Client: My target is a GIY-YIG nuclease family protein from the Terrabacteria group.

Its sequence is: MTMKIKIDYFSKDIAEAIGAGIYRISVIKENGNAAPLYIGESVFVLVRCAAHLFELKKDPAYFGFTKESIDNEKITLKFEMLHQIDDRAKRKHREKEIINETLKTQDLICQNGISDRMKDIDDKIESLALFLAGE

My starting minibinder, 74 residues long, is: MEDIDLEELPENARGFKSALENLEKQDVDPDIAEAAIYILDDIARRRSDLTALERRILAAFRRELEIYIRAKRQ

Modelled complex:
Amino acid sequence: MTMKIKIDYFSKDIAEAIGAGIYRISVIKENGNAAPLYIGESVFVLVRCAAHLFELKKDPAYFGFTKESIDNEKITLKFEMLHQIDDRAKRKHREKEIINETLKTQDLICQNGISDRMKDIDDKIESLALFLAGE
Amino acid sequence: MEDIDLEELPENARGFKSALENLEKQDVDPDIAEAAIYILDDIARRRSDLTALERRILAAFRRELEIYIRAKRQ
């Protein structure tokens, strides 16, 4: 499957993303409005996010896309490094803090579905569709 | 793209050495490592705003991923 959405892959953080840290995946509409999809951590952020894209290429529903929205060239899927943190305990603690802080003001469209890959697939599709249709 | 001296990396890219050591230890799936290479190549081709240092770091990482994949697929 060929995806036509734009990929912004650590555009300002590419060297930092090679190593360990906390990252955020967001969808950005043509008008510039953005919604966070997922916040995660890894010792190997750049490779971990390549795994996310590999799964998305297999099935657009992985991040709540449909056949239509995955081919919308005006949508950007953005990957960004939030913090470099080598220590595993500190990294996991900081990840939880950032997730909780984000949830105070925004939904994380794919947060509950990523660990089970396809869990809550209908919720992800509905949430992303509402975001893309609005504003 | 130029080879890069890992000792000359800026401090924020020093995790690069640790990431390379972890590549073997994490037993990364060579298909995932190959997907990372394709993403890096596409980014390097399309982006005009990468600094010379960033291009060198990405090229070095790409080379290490290739070596890793070759070793895993023997």
């Amino acid at each position: 499957m060929t995806m036509k959405i734009k990929i912004d892959y650590f555009s300002k953080d590419i060297a930092e993303a090679i190593g360990a840290g906390i990252y955020r995946i967001s969808v950005i509409k043509e008008n510039g409005n953005a919604a966070p999809l997922y916040i995660g951590e890894s010792v190997f952020v750049l490779v971990r996010c390549a795994a996310h894209l590999f799964e998305l290429k297999k099935d657009p529903a992985y991040f709540g896309f449909t056949k239509e929205s995955i081919d919308n060239e005006k949508i950007t899927l953005k990957f960004e490094m939030l913090h470099q943190i080598d220590d595993r305990a500190k990294r996991k603690h900081r990840e939880k803090e950032i997730i909780n802080e984000t949830l105070k003001t925004q939904d994380l469209i794919c947060q509950n579905g990523i660990s089970d890959r396809m869990k809550d697939i209908d919720d992800k599709i509905e949430s992303l569709a509402l975001f893309l249709a609005g504003e | 793209m130029e080879d890069i001296d890992l000792e000359e990396l800026p401090e924020n890219a020093r995790g690069f050495k640790s990431a390379l050591e972890n590549l073997e230890k994490q037993d990364v799936d060579p298909d995932i490592a190959e997907a990372a290479i394709y993403i890096l190549d596409d980014i390097a081709r399309r982006r005009s705003d990468l600094t010379a240092l960033e291009r060198r770091i990405l090229a070095a990482f790409r080379r290490e991923l290739e070596i890793y994949i070759r070793a895993k697929r023997q």

What is the site like?

Consultant: It is largely hydrophobic, built from target Y9, I14, I18, V43, F44, L46, V47 and F54, with polar partners at S11, E16, Q84 and D86. All structures and binding effects here are inferred by computation, not measured.

Client: How does binding shift, if at all, with the binder mutation N12F?

Consultant: It shifts downward in the prediction. Binder N12, in helix 1, hydrogen-bonds to target E16 and Q84. Phenylalanine has no polar side chain to offer E16, a possible cause, though this design has no reliable pose.

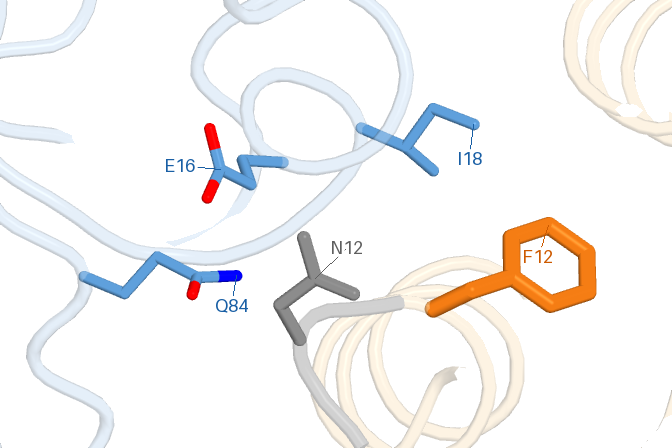
N12F laid onto the parent's pose near target E16, I18 and Q84, with the old side chain gray, the new one orange and target residues blue. Each close-up shows one of several predicted models, with close polar atoms joined by dashes; some don't hold up in repeat predictions, and the text doesn't count them.

Client: Is I43K an improvement over the parent, the best design so far?

Consultant: No, it's a predicted step backward. Binder I43, in helix 2, rests against target Y9. The new placement is uncertain, but a charge probably suits that nonpolar contact poorly.

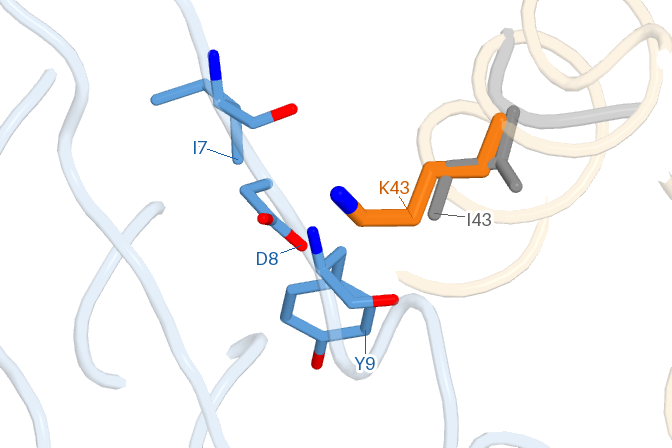
I43K laid onto the parent's pose near target I7, D8 and Y9.

Client: Does binding survive F16Q intact?

Consultant: No, it is expected to weaken. Binder F16, in helix 1, meets target I18. Polar glutamine is presumably a poorer partner, and no dependable pose emerges.

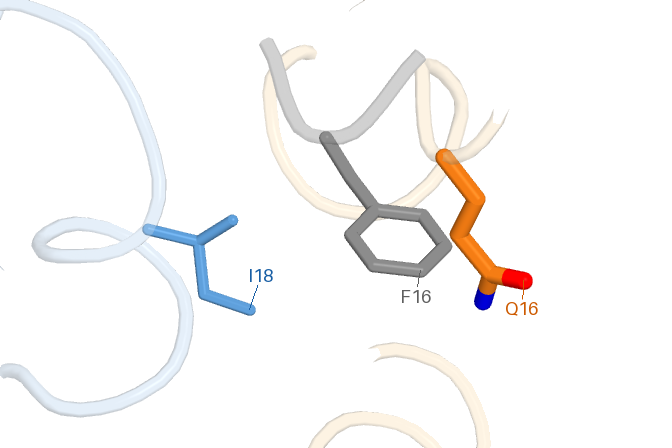
F16Q laid onto the parent's pose beside target I18.

Client: Does binding get worse or better with Q26M?

Consultant: Far better, by prediction, and this becomes the parent. This binder loop position moves from target V43 to F44, whose ring plausibly favors flexible, nonpolar methionine. Binder S18 also gains a hydrogen bond to target D86, and binder N22 reaches target V43.

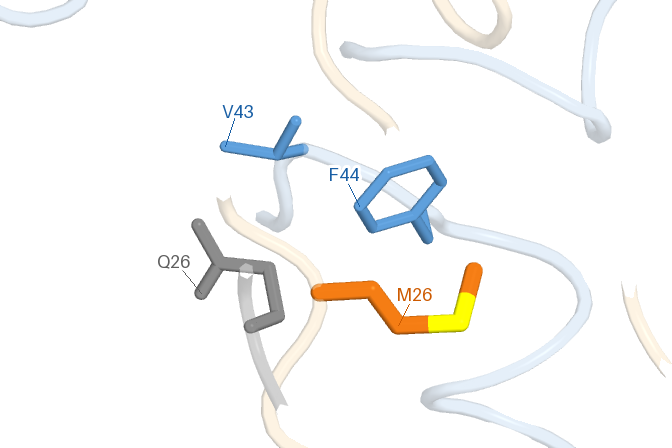
Q26M with target V43 and F44.

Client: Which way, if any, does N22E shift binding?

Consultant: Sharply downward, as modelled. Binder N22, in helix 1, lies against target V43. A negative charge may be unwelcome there, but there is no trustworthy pose to confirm it.

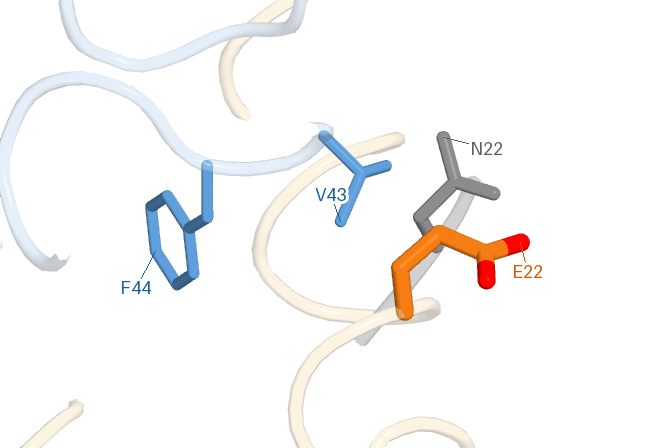
N22E with target V43 and F44.

Client: Does I43G improve on the parent?

Consultant: No, it's a large computed step backward. Binder I43 touches target I14 in this parent, while glycine holds no steady contact and may also loosen the helix.

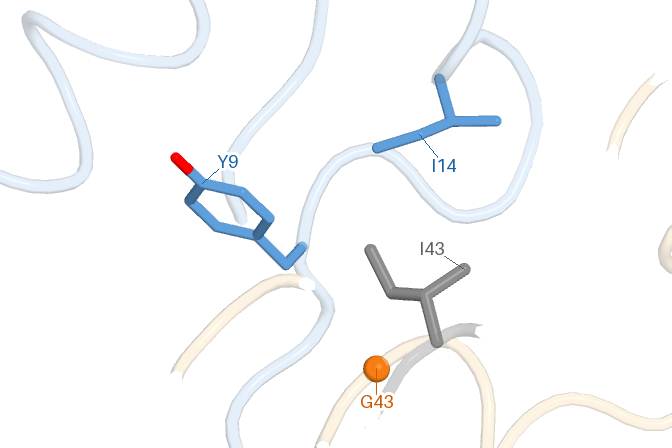
I43G with target Y9 and I14.

Client: Does binding come through L58G intact?

Consultant: No, predicted binding weakens greatly. Binder L58, in helix 3, covers target I14 and I18. Glycine only grazes I18, probably leaving a hydrophobic gap.

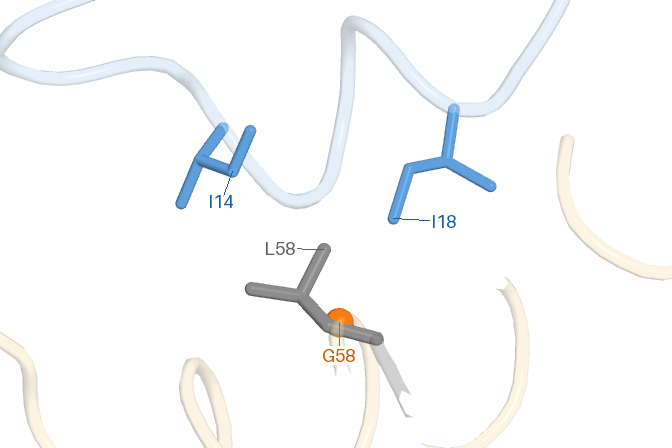
L58G with target I14 and I18.

Client: Is binding worse or better with F16G?

Consultant: Far worse, by prediction, with no settled pose. Binder F16 only brushes target A15 and I18 in this parent, so its contacts hardly explain the loss. The ring may support the binder's own fold.

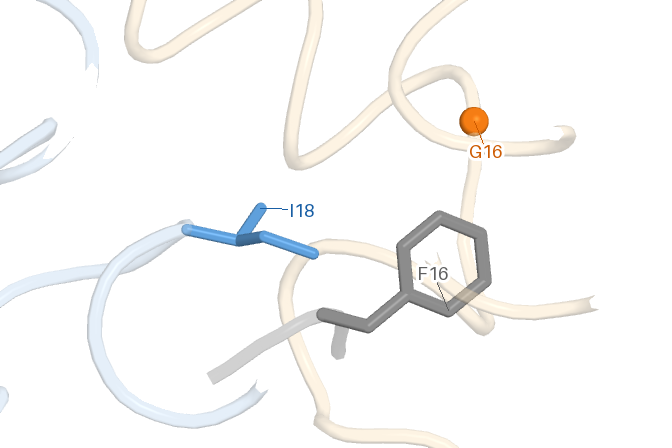
F16G laid onto the parent's pose beside target I18.

Client: How does binding shift, if at all, with F16L?

Consultant: It is computed to fall steeply. Leucine sits closer against target I18 than phenylalanine does, yet the binder's hydrogen bonds from N12 to target E16 and from S18 to target D86 vanish. Perhaps the ring helps position helix 1.

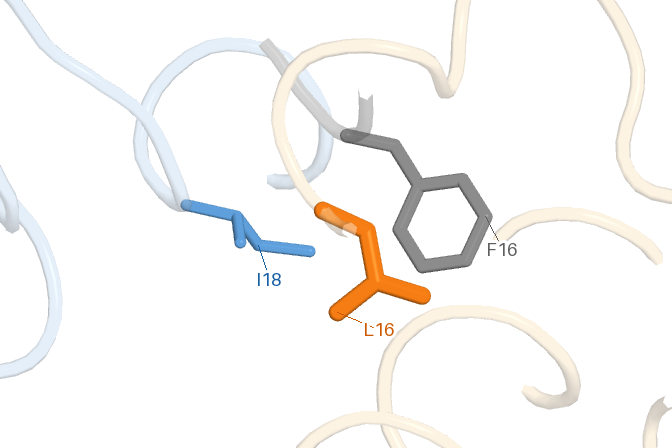
F16L with target I18.

Client: Is I32L an improvement over the parent?

Consultant: No, it's a major predicted setback. Binder I32, in helix 2, fits against target A51 and F54. Leucine is similarly hydrophobic but yields no reliable pose, suggesting that branching matters here.

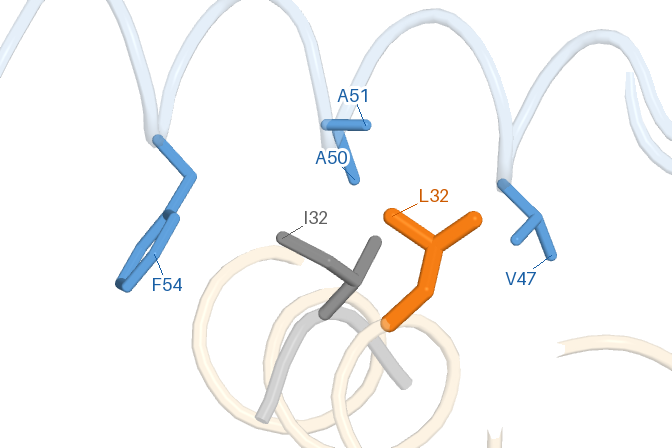
I32L with target V47, A50, A51 and F54.

Client: Does binding survive I43F intact?

Consultant: No, modelled binding weakens badly. Phenylalanine keeps isoleucine's contact with target I14 and adds Y9, F10 and S11, but hydrogen bonds to target E16 and D86 disappear. The extra bulk may displace the binder.

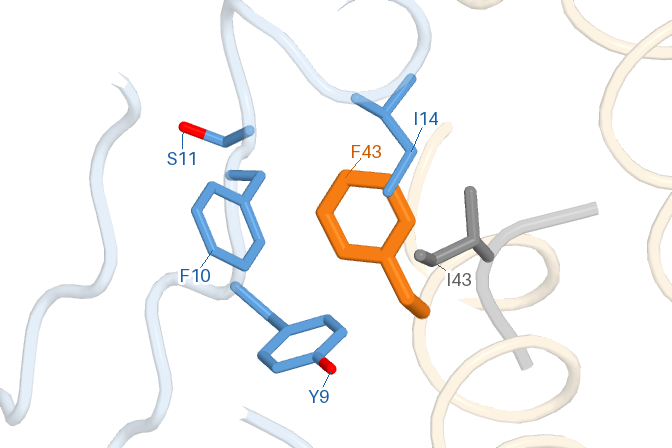
I43F with target Y9, F10, S11 and I14.

Client: Does L40K make binding worse or better?

Consultant: Much worse, the prediction says. Binder L40, in helix 2, meets target L46. Lysine would probably bury a charge there, although its placement is unresolved.

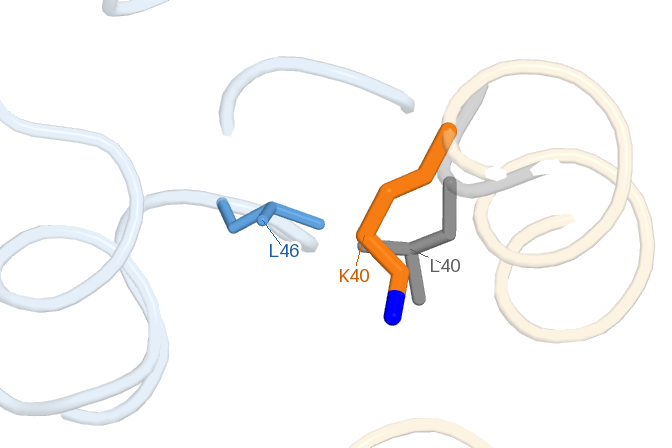
L40K laid onto the parent's pose beside target L46.

Client: Does F61V shift binding either way?

Consultant: It shifts far downward in the prediction. Binder F61, in helix 3, spans target I18, F44 and V47. Valine keeps only I18 and seems too short to bridge the patch.

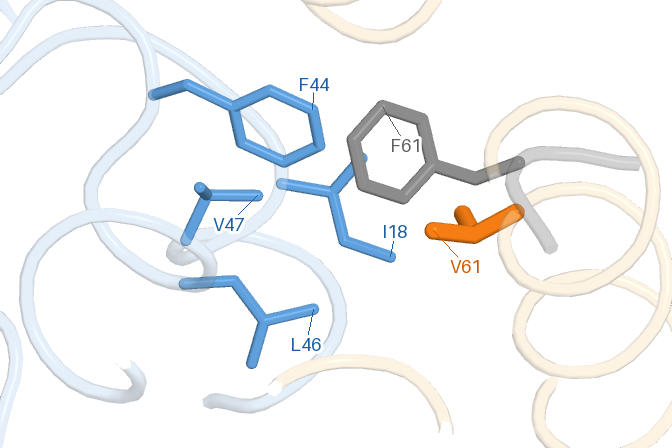
F61V with target I18, F44, L46 and V47.

Client: Is the F61I design an improvement?

Consultant: No, it's a large step backward, as computed. Isoleucine reaches target I18 and F44 but misses V47, so hydrophobicity alone apparently cannot replace the ring.

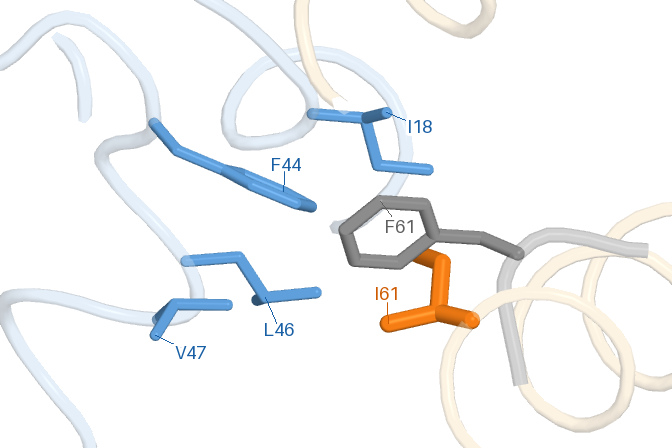
F61I with target I18, F44, L46 and V47.

Client: Does binding stay intact with I39L?

Consultant: Yes, and it is predicted to improve, so I39L joins Q26M in the parent. In binder helix 2, leucine touches target Y9 and A50 just as isoleucine does. The contacts don't explain the gain.

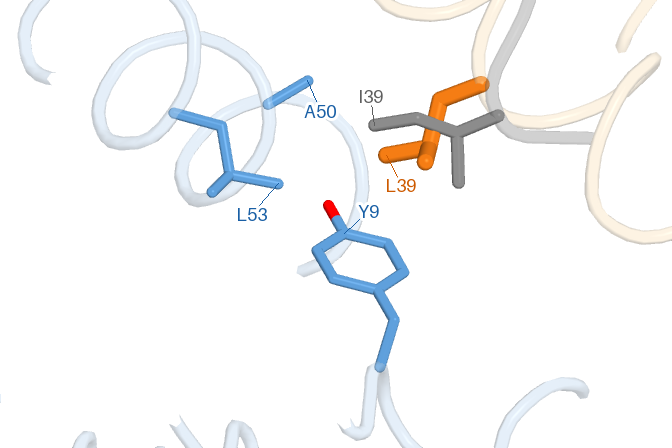
I39L with target Y9, A50 and L53.

Client: Does binding get worse or better with F61L?

Consultant: Far worse, as modelled. Leucine retains target I18 and F44 but trades V47 for L46, and binder G15 loses its backbone hydrogen bonds. Like valine and isoleucine, it may lack the ring's reach and flat shape.

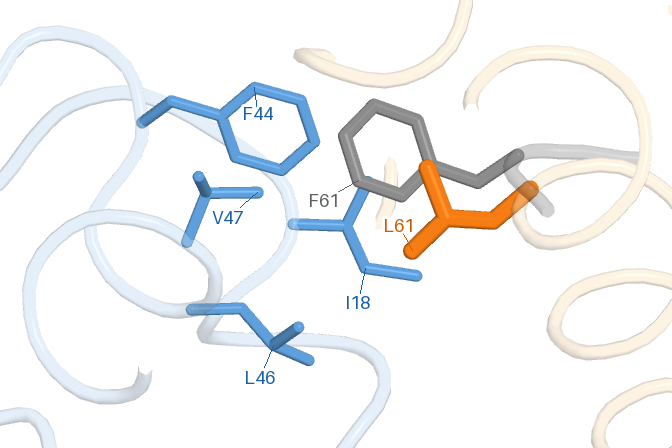
F61L with target I18, F44, L46 and V47.

Client: How does binding shift, if at all, with K25M?

Consultant: It shows no real predicted shift, so the parent keeps K25. In binder helix 1, lysine skims target F44, whereas methionine settles against target V43. That contact appears to add little.

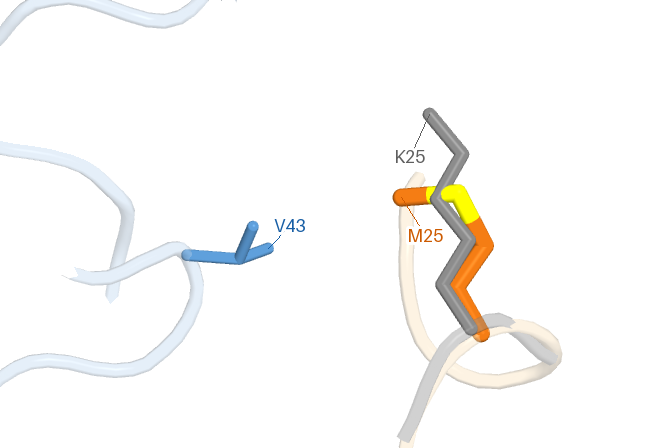
K25M with target V43.

Client: Does G15S improve on the parent?

Consultant: No, a large step backward is expected. The backbone of binder G15, in helix 1, hydrogen-bonds to target G19 and Q84, while serine makes no lasting contact. Even a small side chain may block that close approach.

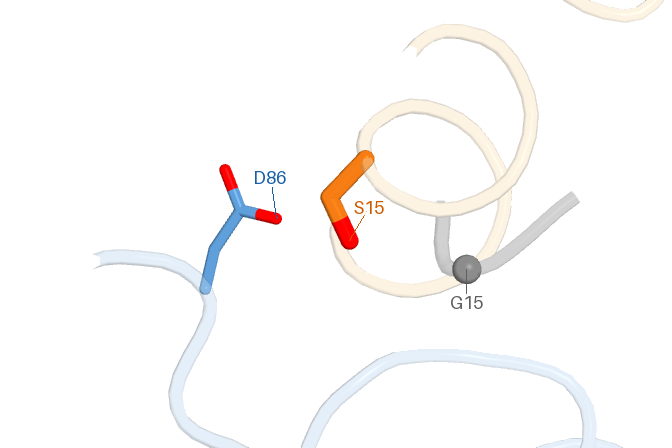
G15S near target D86, with the parent laid onto the new pose.

Client: Does binding survive A13L intact?

Consultant: Yes, and computed binding improves, so the mutation is kept. Binder A13, in helix 1, scarcely reaches target A15, whereas leucine lies against both A15 and E16, plausibly filling spare room. Binder N12 exchanges its backbone hydrogen bond with target E16 for a side-chain one and bonds to target Q84 again, though binder G15 loses its bond to target G19.

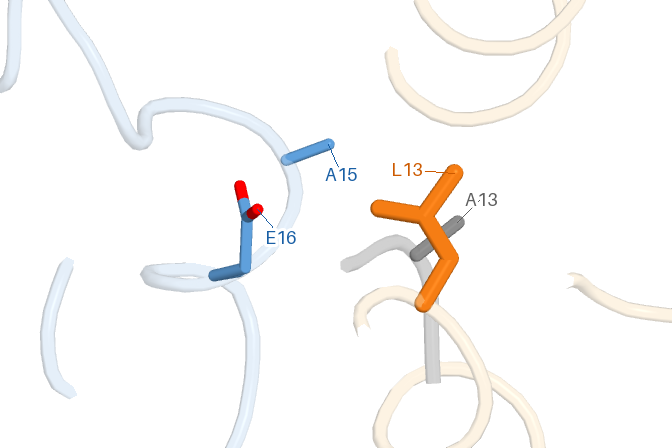
A13L with target A15 and E16.

Client: Which design is best overall?

Consultant: The one carrying A13L, Q26M and I39L. It is predicted to bind far better than the start, with a confidently modelled interface.

Its sequence is: MEDIDLEELPENLRGFKSALENLEKMDVDPDIAEAAIYLLDDIARRRSDLTALERRILAAFRRELEIYIRAKRQ

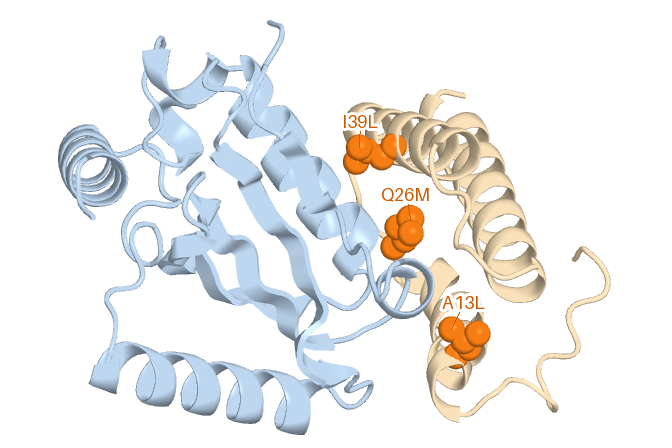
The whole final complex, target pale blue and binder pale orange, with the side chains changed by A13L, Q26M and I39L as orange spheres.

Client: What does this target want from a binder?

Consultant: The predictions favor a closely fitted hydrophobic face. On the binder, that means phenylalanine at 61 across target I18, F44 and V47, leucine at 58 over target I14 and I18, and phenylalanine at 16 beside target I18. Methionine at 26 suits target F44, and leucine at 13 suits target A15 and E16. Along binder helix 2, they favor I32 against target A51 and F54, L39 against target Y9, L40 against target L46, and I43 against target Y9 and I14.

They also favor keeping binder 15 as glycine and binder 12 and 22 as asparagine. In the final design, N12 hydrogen-bonds to target E16 and Q84, and N22 to target D86.

They argue against lysine at binder 40 or 43, glutamate at 22, glycine at 16, 43 or 58, phenylalanine at 12 or 43, and smaller replacements for the rings at 16 and 61. Shape appears to count as much as hydrophobicity, since the same isoleucine-to-leucine swap helps predicted binding at 39 and badly hurts it at 32.